Biochemist: The target is a bacterial HTH marR-type domain-containing protein: MTTRWLDEDEQRSWRAFMWGSRLLMEALDRQLQRDEGLPHAYYMILSALSEAPGRTLTMSELAQTVRGSASRLSHAVARLEEAGLVRRERHRSDKRTTMAMLTEEGVAKVVAAAPGHVEAVRNLLFDRLTPEQGEQLGLIFRTVLGGLDDLDAPARRWSGERVAAVGGDDLAGGEQGHEGTDDHDRPR

The starting minibinder is: GHSPAAKKIMAFLRASIRKVRRGEDGMNPKQTRGFIAFAERIKRLVSDPEVRRLTVELIRLLKAKLQ

In silico complex, binder last:
């Protein structure tokens, strides 16, 4: 079996994607930590909850949305709960299910953080693209994720309704694919 | 009385209303539609009556701006 090597143009695009996406995520994380004292991963959790019905998701639903290791998610939710931004409670009808809910303080945090984060997304990405490039970016990921959906089956699909929301909350949701597994996996 | 969280959100809404009324918001029509969507989310998320009132007023001003 012979490897189907990437050609020079494909390699250039691949490297640009790998480095560009990593550098972009790092810059957005620095912006949120500087402006709000909040890691990007934590903001993603708050944002996902803010978009959910009743500002509540099961821990399983949240894991599917923000993507990352279960231990990293559990740690992040515990820290957000300690900060008063999220609350956990058991599901009324299924005691094995834990719910995560955005508190009033969590809502205020999202409202406070969203404008600056949207501005960062604009400055770092959309202001540097033509309108056509912005459209193609969305199309490219819809194409790639459609193939990934086939492999993973419990599909969440990108929808046009997320574009109607103000700011990077919806765009931040699309940037989750590069949260590493490098973080410490420690008990409390 | 209002909770500390509600007071923070009210401050944001009052500042936003002030900028829009003065024509100092600096937004084009597409950005204005995006801000309307964000304000609609605040309205859905918060039960405080004053927050809801301010959010409705902000949405009204933003929609008028789009005419």
């Amino acid at each position: 079996m012979t490897t189907r090597w990437l050609d020079e143009d494909e390699q250039r695009s691949w490297r640009a994607f790998m480095w560009g996406s990593r550098l972009l995520m790092e810059a957005l994380d620095r912006q949120l930590q500087r402006d709000e004292g909040l890691p990007h991963a934590y903001y993603m959790i708050l944002s996902a909850l803010s978009e959910a019905p009743g500002r509540t998701l099961t821990m399983s639903e949240l894991a599917q949305t923000v993507r990352g290791s279960a231990s990293r998610l559990s740690h992040a939710v515990a820290r957000l709960e300690e900060a008063g931004l999220v609350r956990r409670e058991r599901h009324r009808s299924d005691k094995r299910t834990t719910m995560a809910m955005l508190t009033e303080e969590g809502v205020a945090k999202v409202v406070a953080a969203a404008p600056g984060h949207v501005e960062a997304v604009r400055n770092l990405l959309f202001d540097r693209l033509t309108p056509e490039q912005g459209e193609q970016l969305g199309l490219i990921f819809r194409t790639v994720l459609g193939g990934l959906d086939d492999l993973d089956a419990p599909a969440r699909r990108w929808s046009g309704e997320r574009v109607a929301a103000v700011g990077g909350d919806d765009l931040a949701g699309g940037e989750q694919g590069h949260e590493g597994t490098d973080d410490h996996d420690r008990p409390r | 009385g209002h909770s500390p969280a509600a007071k923070k959100i009210m401050a944001f809404l009052r500042a936003s209303i002030r900028k829009v009324r003065r024509g100092e918001d600096g937004m084009n029509p597409k950005q204005t539609r995006g801000f309307i969507a964000f304000a609609e989310r605040i309205k859905r998320l918060v039960s405080d009556p004053e927050v809801r009132r301010l959010t409705v007023e902000l949405i009204r001003l933003l929609k008028a701006k789009l005419q």

Structural biologist: All structures and outcomes here are computed, with the effect of each sequence change inferred from prediction rather than measured.

Biochemist: Would Lys8Trp/Phe38Arg be worth keeping for binding?

Structural biologist: No, predicted binding falls far below that of the parent, our best design so far. In the parent, binder Phe38 on helix 2 rests against target Val111 and Ala114, while Lys8 on helix 1 only grazes target Ala108. The variant cannot be placed reliably, so its contacts are unknown. A charged arginine probably suits that nonpolar patch poorly, though the bulky tryptophan may share the blame.

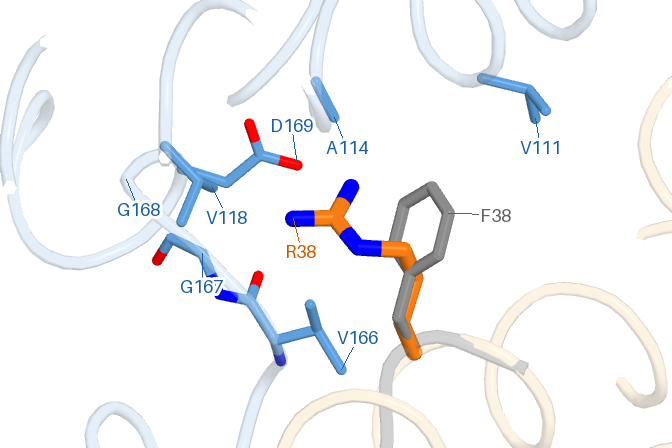
Phe38Arg laid onto the parent's pose near target Val111 and Ala114, with the old side chain gray, the new one orange and target residues blue. Only one of the repeated predictions is pictured each time, with dashes for its possible hydrogen bonds; the text follows the consensus of the predictions, so the two can differ.

Biochemist: Is Ile36Leu/Ala37Leu/Leu45Val/Val46Tyr predicted to bind more strongly?

Structural biologist: No, it appears to bind much more weakly, with no dependable pose. Of these four binder residues, Leu45 does the most: it lies against target Ser50, Arg55 and Val107, and its backbone hydrogen-bonds to Arg55. Val46 just brushes Val107, and the other two have no consistent contact. A shorter valine beside a large tyrosine might fit badly at the end of helix 2.

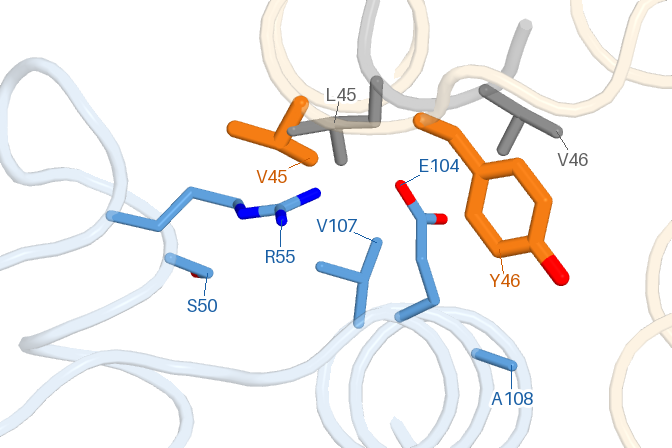
Leu45Val and Val46Tyr near target Ser50, Arg55 and Val107.

Biochemist: Does Lys30Arg/Ala37Ser/Leu45Asn bind less or more avidly than the parent?

Structural biologist: More avidly, by prediction, so it becomes the parent. The binder settles a little differently. Asn45 keeps the backbone hydrogen bond to target Arg55 and the contacts with Arg55 and Val107, and its amide adds a hydrogen bond to the backbone of target Ser50, which leucine's side chain cannot make. Positions 30 and 37 stay off the interface, so asparagine is the likeliest cause, although it is not isolated.

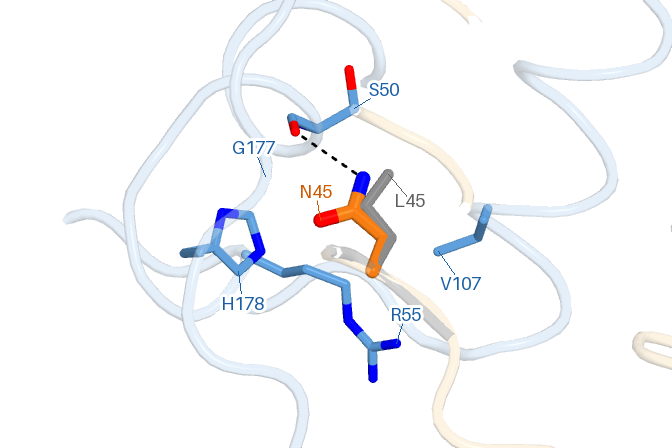
Leu45Asn beside target Ser50, Arg55 and Val107, with the old binder laid onto the new pose.

Biochemist: True or false: Ser3Thr/Glu40Lys binds less tightly than the parent.

Structural biologist: False; it is predicted to bind more tightly, and both mutations carry forward. Thr3, in the binder's N-terminal loop, preserves serine's hydrogen bond to target Glu104 and also nestles against that residue, plausibly through its extra methyl group. Lys40 makes no lasting contact, but in the adjusted pose its neighbour Arg41 regains a salt bridge to target Glu51 that the starting design had. Either mutation could be responsible.

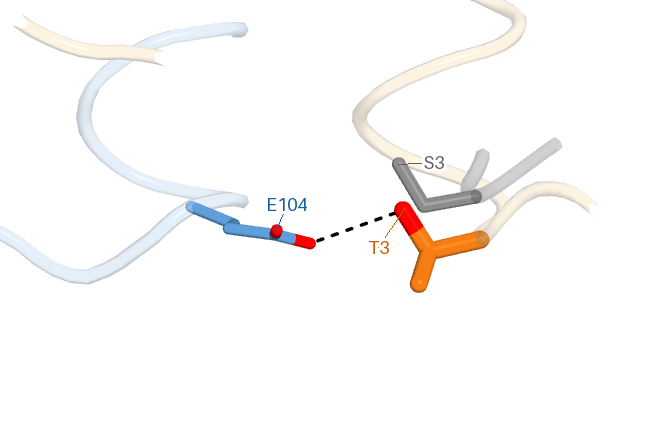
Ser3Thr beside target Glu104.

Biochemist: How does His2Ser/Arg30Lys/Ser37Arg/Asn45Leu compare with the parent?

Structural biologist: It probably underperforms, so the parent stays. Restoring leucine at binder position 45 retains the contacts with target Arg55 and Val107, but replaces the hydrogen bond to the Ser50 backbone with simple packing. Positions 2 and 30 remain clear of the target, and Arg37 only skims target Asp170 and Gly174. This supports the value of asparagine's amide, though three other mutations and a changed pose come with it.

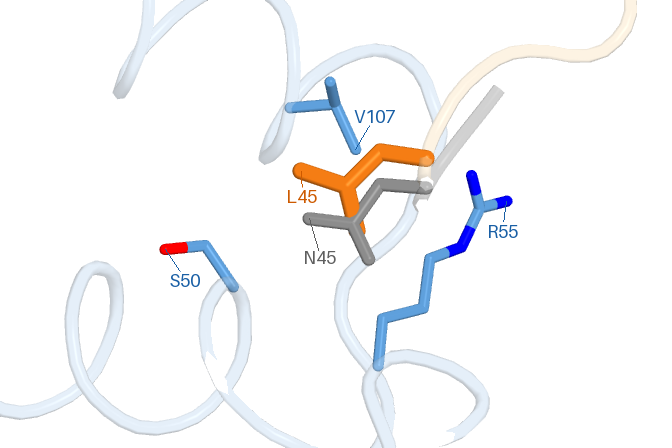
Asn45Leu among target Ser50, Arg55 and Val107.

Biochemist: How does Pro4Ala/Phe38His/Arg41Asn/Ile42Val affect the thermodynamic favourability of binding?

Structural biologist: It drops steeply in the prediction, and no credible complex emerges. Binder Pro4 is marginal, but the others form much of helix 2's binding face. Phe38 and Ile42 cover target Val111, while Arg41 hydrogen-bonds to target Ser50 and pairs with Glu51. Histidine is more polar than phenylalanine, valine is smaller than isoleucine, and asparagine lacks arginine's reach and charge, so several supports probably weaken together.

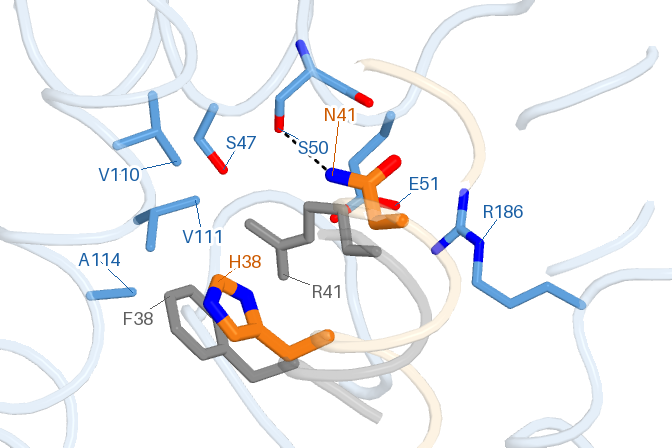
Arg41Asn and Phe38His near target Ser50, Glu51, Val111 and Ala114.

Biochemist: If Pro4Lys/Ala5Val/Phe35Tyr were adopted, would binding benefit?

Structural biologist: No, modelled binding declines sharply, and the binder's position becomes uncertain. In the parent, Ala5 at the start of helix 1 sits against target Glu104 and Glu105, with a backbone hydrogen bond to Glu105. A branched valine may be too bulky there. Pro4 scarcely reaches Glu105 and Phe35 has no regular target contact, but replacing either could disturb the binder's own shape.

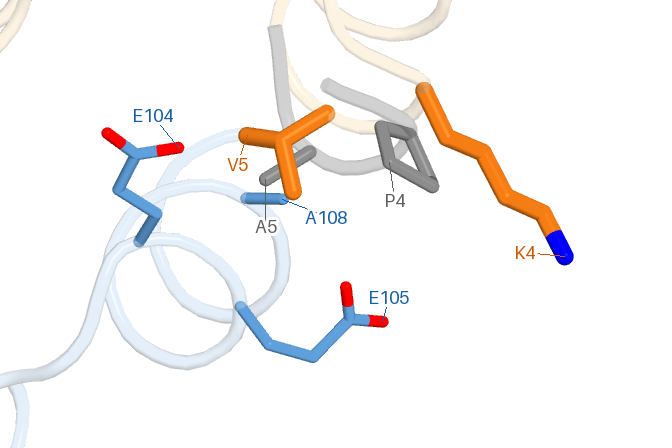
Ala5Val and Pro4Lys near target Glu104, Glu105 and Ala108.

Biochemist: Is Phe12His/Phe35Ala/Arg44Asn expected to bind more strongly?

Structural biologist: No, it appears far weaker. Binder Phe12 on helix 1 spans target Val111 and Pro115. His12 still meets Val111 but trades Pro115 for Ala112, and its polar ring is probably a poorer match for this greasy surface. Position 44 loses a faint contact with target Glu51, and as the binder moves, its Val46 comes against target Val107. Position 35 stays off the target, though losing its ring might loosen the binder's core.

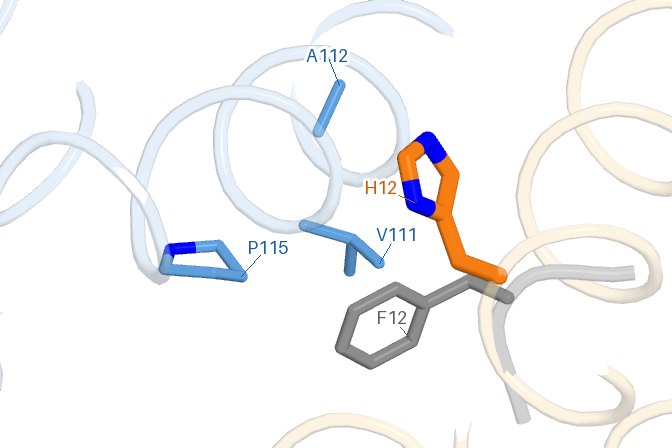
Phe12His beside target Val111, Ala112 and Pro115.

Biochemist: Would Thr3Ser/Lys8Arg/Asn28Asp/Asn45Gln bind less or more avidly?

Structural biologist: Much less avidly, according to the prediction. Binder Gln45 still hydrogen-bonds to the target's Ser50 backbone, but loses Val107, and in the altered pose Arg41 loses its own hydrogen bond to Ser50. Ser3 keeps its bond to target Glu104 without threonine's packing. By now the parent's Lys8 forms a salt bridge with target Glu105 and leans on Ala108; arginine keeps only the bridge. Position 28 makes no contact. Several small losses may add up.

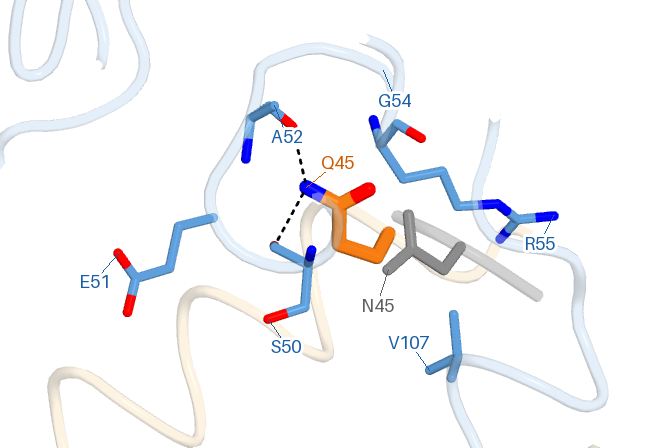
Asn45Gln near target Ser50, Arg55 and Val107.

Biochemist: True or false: Lys8Arg/Phe38Val/Arg41Leu/Ile42Leu binds less tightly than the parent.

Structural biologist: True, it is computed to bind far less tightly and finds no convincing placement. Leucine at binder position 41 can supply neither the hydrogen bond to target Ser50 nor the charge for Glu51. Valine at 38 offers less surface for target Val111 and Ala114, and Leu42 changes the shape presented to Val111. Nonpolar character alone seems insufficient on this face, though the mutations cannot be judged separately.

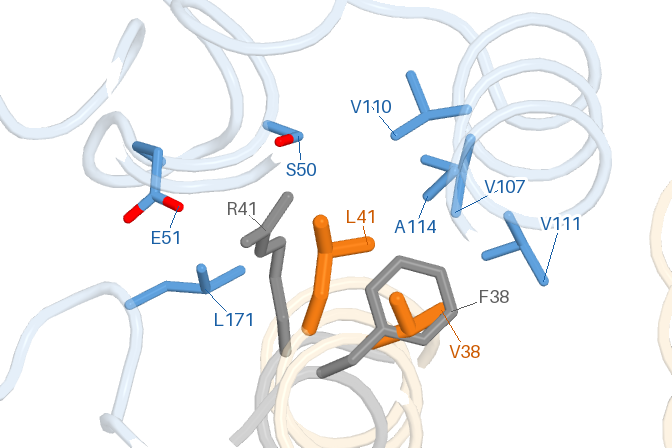
Arg41Leu and Phe38Val near target Ser50, Glu51, Val111 and Ala114.

Biochemist: What is your evaluation of Lys8Glu/Asn45Ala?

Structural biologist: It probably underperforms the parent by a wide margin. Binder Glu8 loses the salt bridge, putting a negative charge near target Glu105, and hardly reaches Ala108. Ala45 retains its contacts with target Arg55 and Val107 but has no amide for the Ser50 backbone. The binder repositions and its Val46 meets Val107, which apparently cannot make up for the lost polar links on both helices.

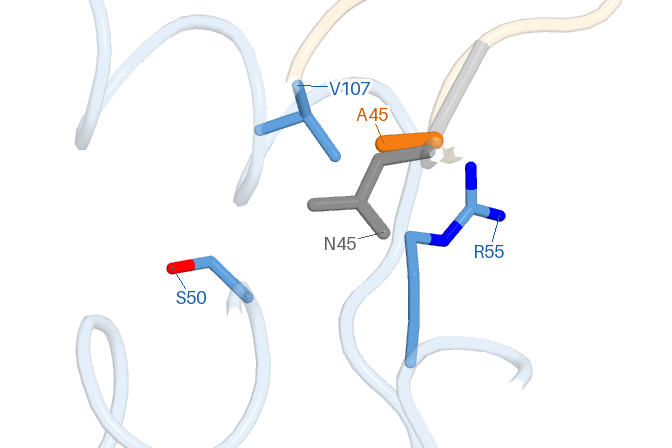
Asn45Ala among target Ser50, Arg55 and Val107.

Biochemist: What does His2Pro/Thr3Ser/Asn28Asp/Asn45Gln do to the favourability of binding?

Structural biologist: The predicted favourability goes down a long way. This time binder Gln45 keeps both hydrogen bonds and the contact with target Val107, although the pose moves. Ser3 again gives up the packing against target Glu104, and positions 2 and 28 remain out of contact. The contacts do not explain so large a drop. Thr3Ser/Asn28Asp/Asn45Gln has now appeared in two poor variants, so glutamine cannot be blamed alone.

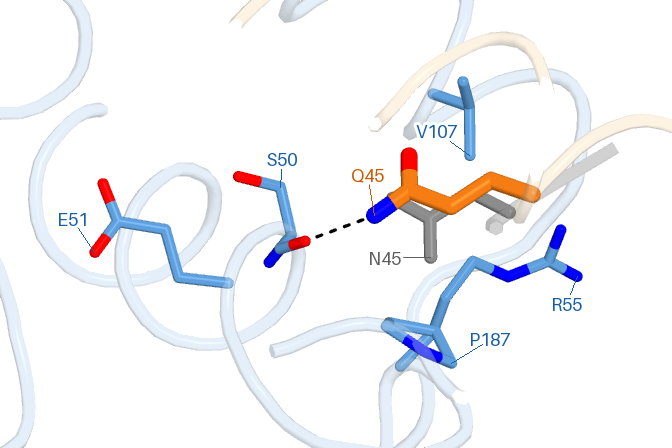
Asn45Gln near target Ser50, Glu51, Arg55 and Val107.

Biochemist: Would Lys8Arg/Ala15Lys/Ala39Val/Lys43His be worth adopting?

Structural biologist: Yes, predicted binding improves, and this becomes the parent. Binder Arg8 maintains the salt bridge to target Glu105 while giving up the Ala108 contact. The other three positions have no persistent contact before or after, so the contacts leave the gain unexplained; it may come from the accompanying change in pose. Arg8 also occurs in two much weaker variants, so it looks acceptable here without being a demonstrated cause.

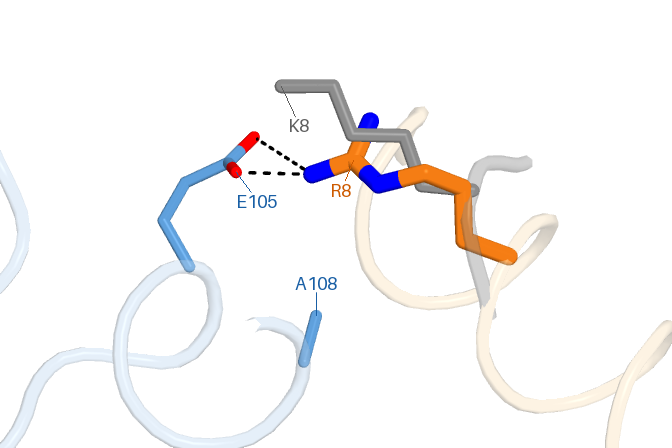
Lys8Arg beside target Glu105 and Ala108.

Biochemist: Is Thr3Ser/Gln31Arg/Phe38Val/Asn45Tyr predicted to bind more strongly?

Structural biologist: No, it appears much weaker, with no trustworthy pose. Tyrosine may be too large for the spot where binder Asn45 fits among target Ser50, Arg55 and Val107. Val38 removes the ring covering target Val111 and Ala114, and Ser3 removes the methyl group by Glu104. Gln31 lies at the edge of target Arg122, so an arginine there might also be repelled.

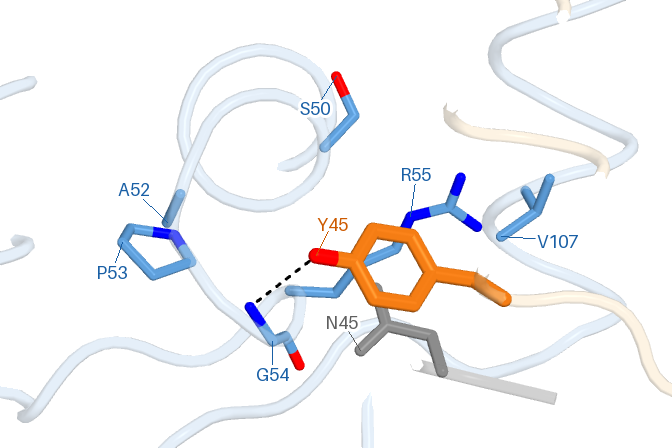
Asn45Tyr near target Ser50, Arg55 and Val107.

Biochemist: Does Ser16Glu/Phe35Ile/Asn45Asp bind less or more avidly than the parent?

Structural biologist: Far less avidly, as modelled. Binder Asp45 stays against target Arg55 but loses Val107 and the hydrogen bond to the Ser50 backbone. Aspartate is shaped like asparagine, yet its charged side chain cannot donate a hydrogen bond. The binder also moves, and its Arg41 loses Ser50 and the salt bridge to Glu51. Positions 16 and 35 do not engage the target, though they could act indirectly.

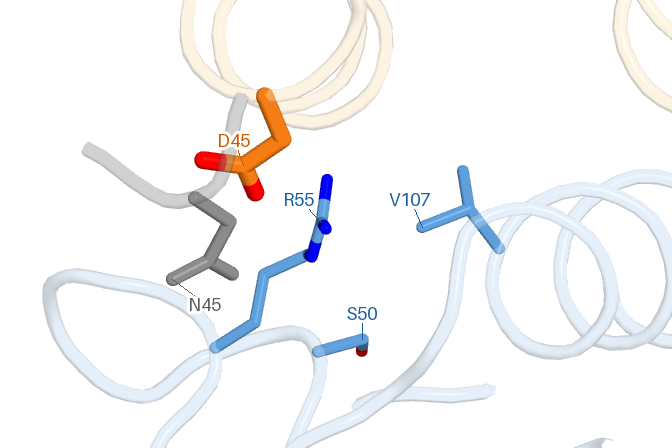
Asn45Asp among target Ser50, Arg55 and Val107.

Biochemist: Which design comes out best?

Structural biologist: The one combining Lys30Arg/Ala37Ser/Leu45Asn, Ser3Thr/Glu40Lys and Lys8Arg/Ala15Lys/Ala39Val/Lys43His. It is predicted to bind far better than the start, with a confidently modelled interface, and its sequence is: GHTPAAKRIMAFLRKSIRKVRRGEDGMNPRQTRGFISFVKRIHRNVSDPEVRRLTVELIRLLKAKLQ

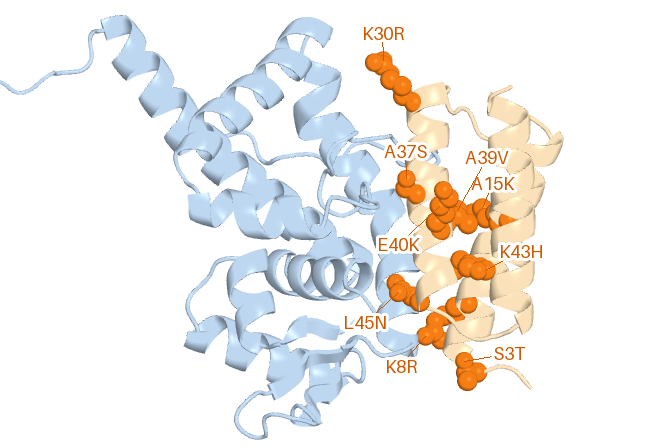
The final complex, with the target pale blue, the binder pale orange and side chains that differ from the start as orange spheres.

Biochemist: What does this target want from a binder?

Structural biologist: The predictions favor a nonpolar centre with polar anchors on either side. Binder Phe12, Phe38 and Ile42 surround target Val111, with the rings extending to Pro115 and Ala114, and Ile9 covers Ala108. Toward the target's acidic Glu104 and Glu105, they favor threonine at binder position 3, a small alanine at 5 and a positive charge at 8. On the other side, they favor Arg41 for target Ser50 and Glu51, and Asn45, a compact hydrogen-bond donor, for the Ser50 backbone beside Arg55 and Val107.

They argue against smaller or more polar residues in the centre, a negative charge at 8, and replacing Arg41 or Asn45. Every variant that alters Phe35 also fares badly, although it makes no stable target contact. Because the mutations always come in groups, each of these preferences remains an inference.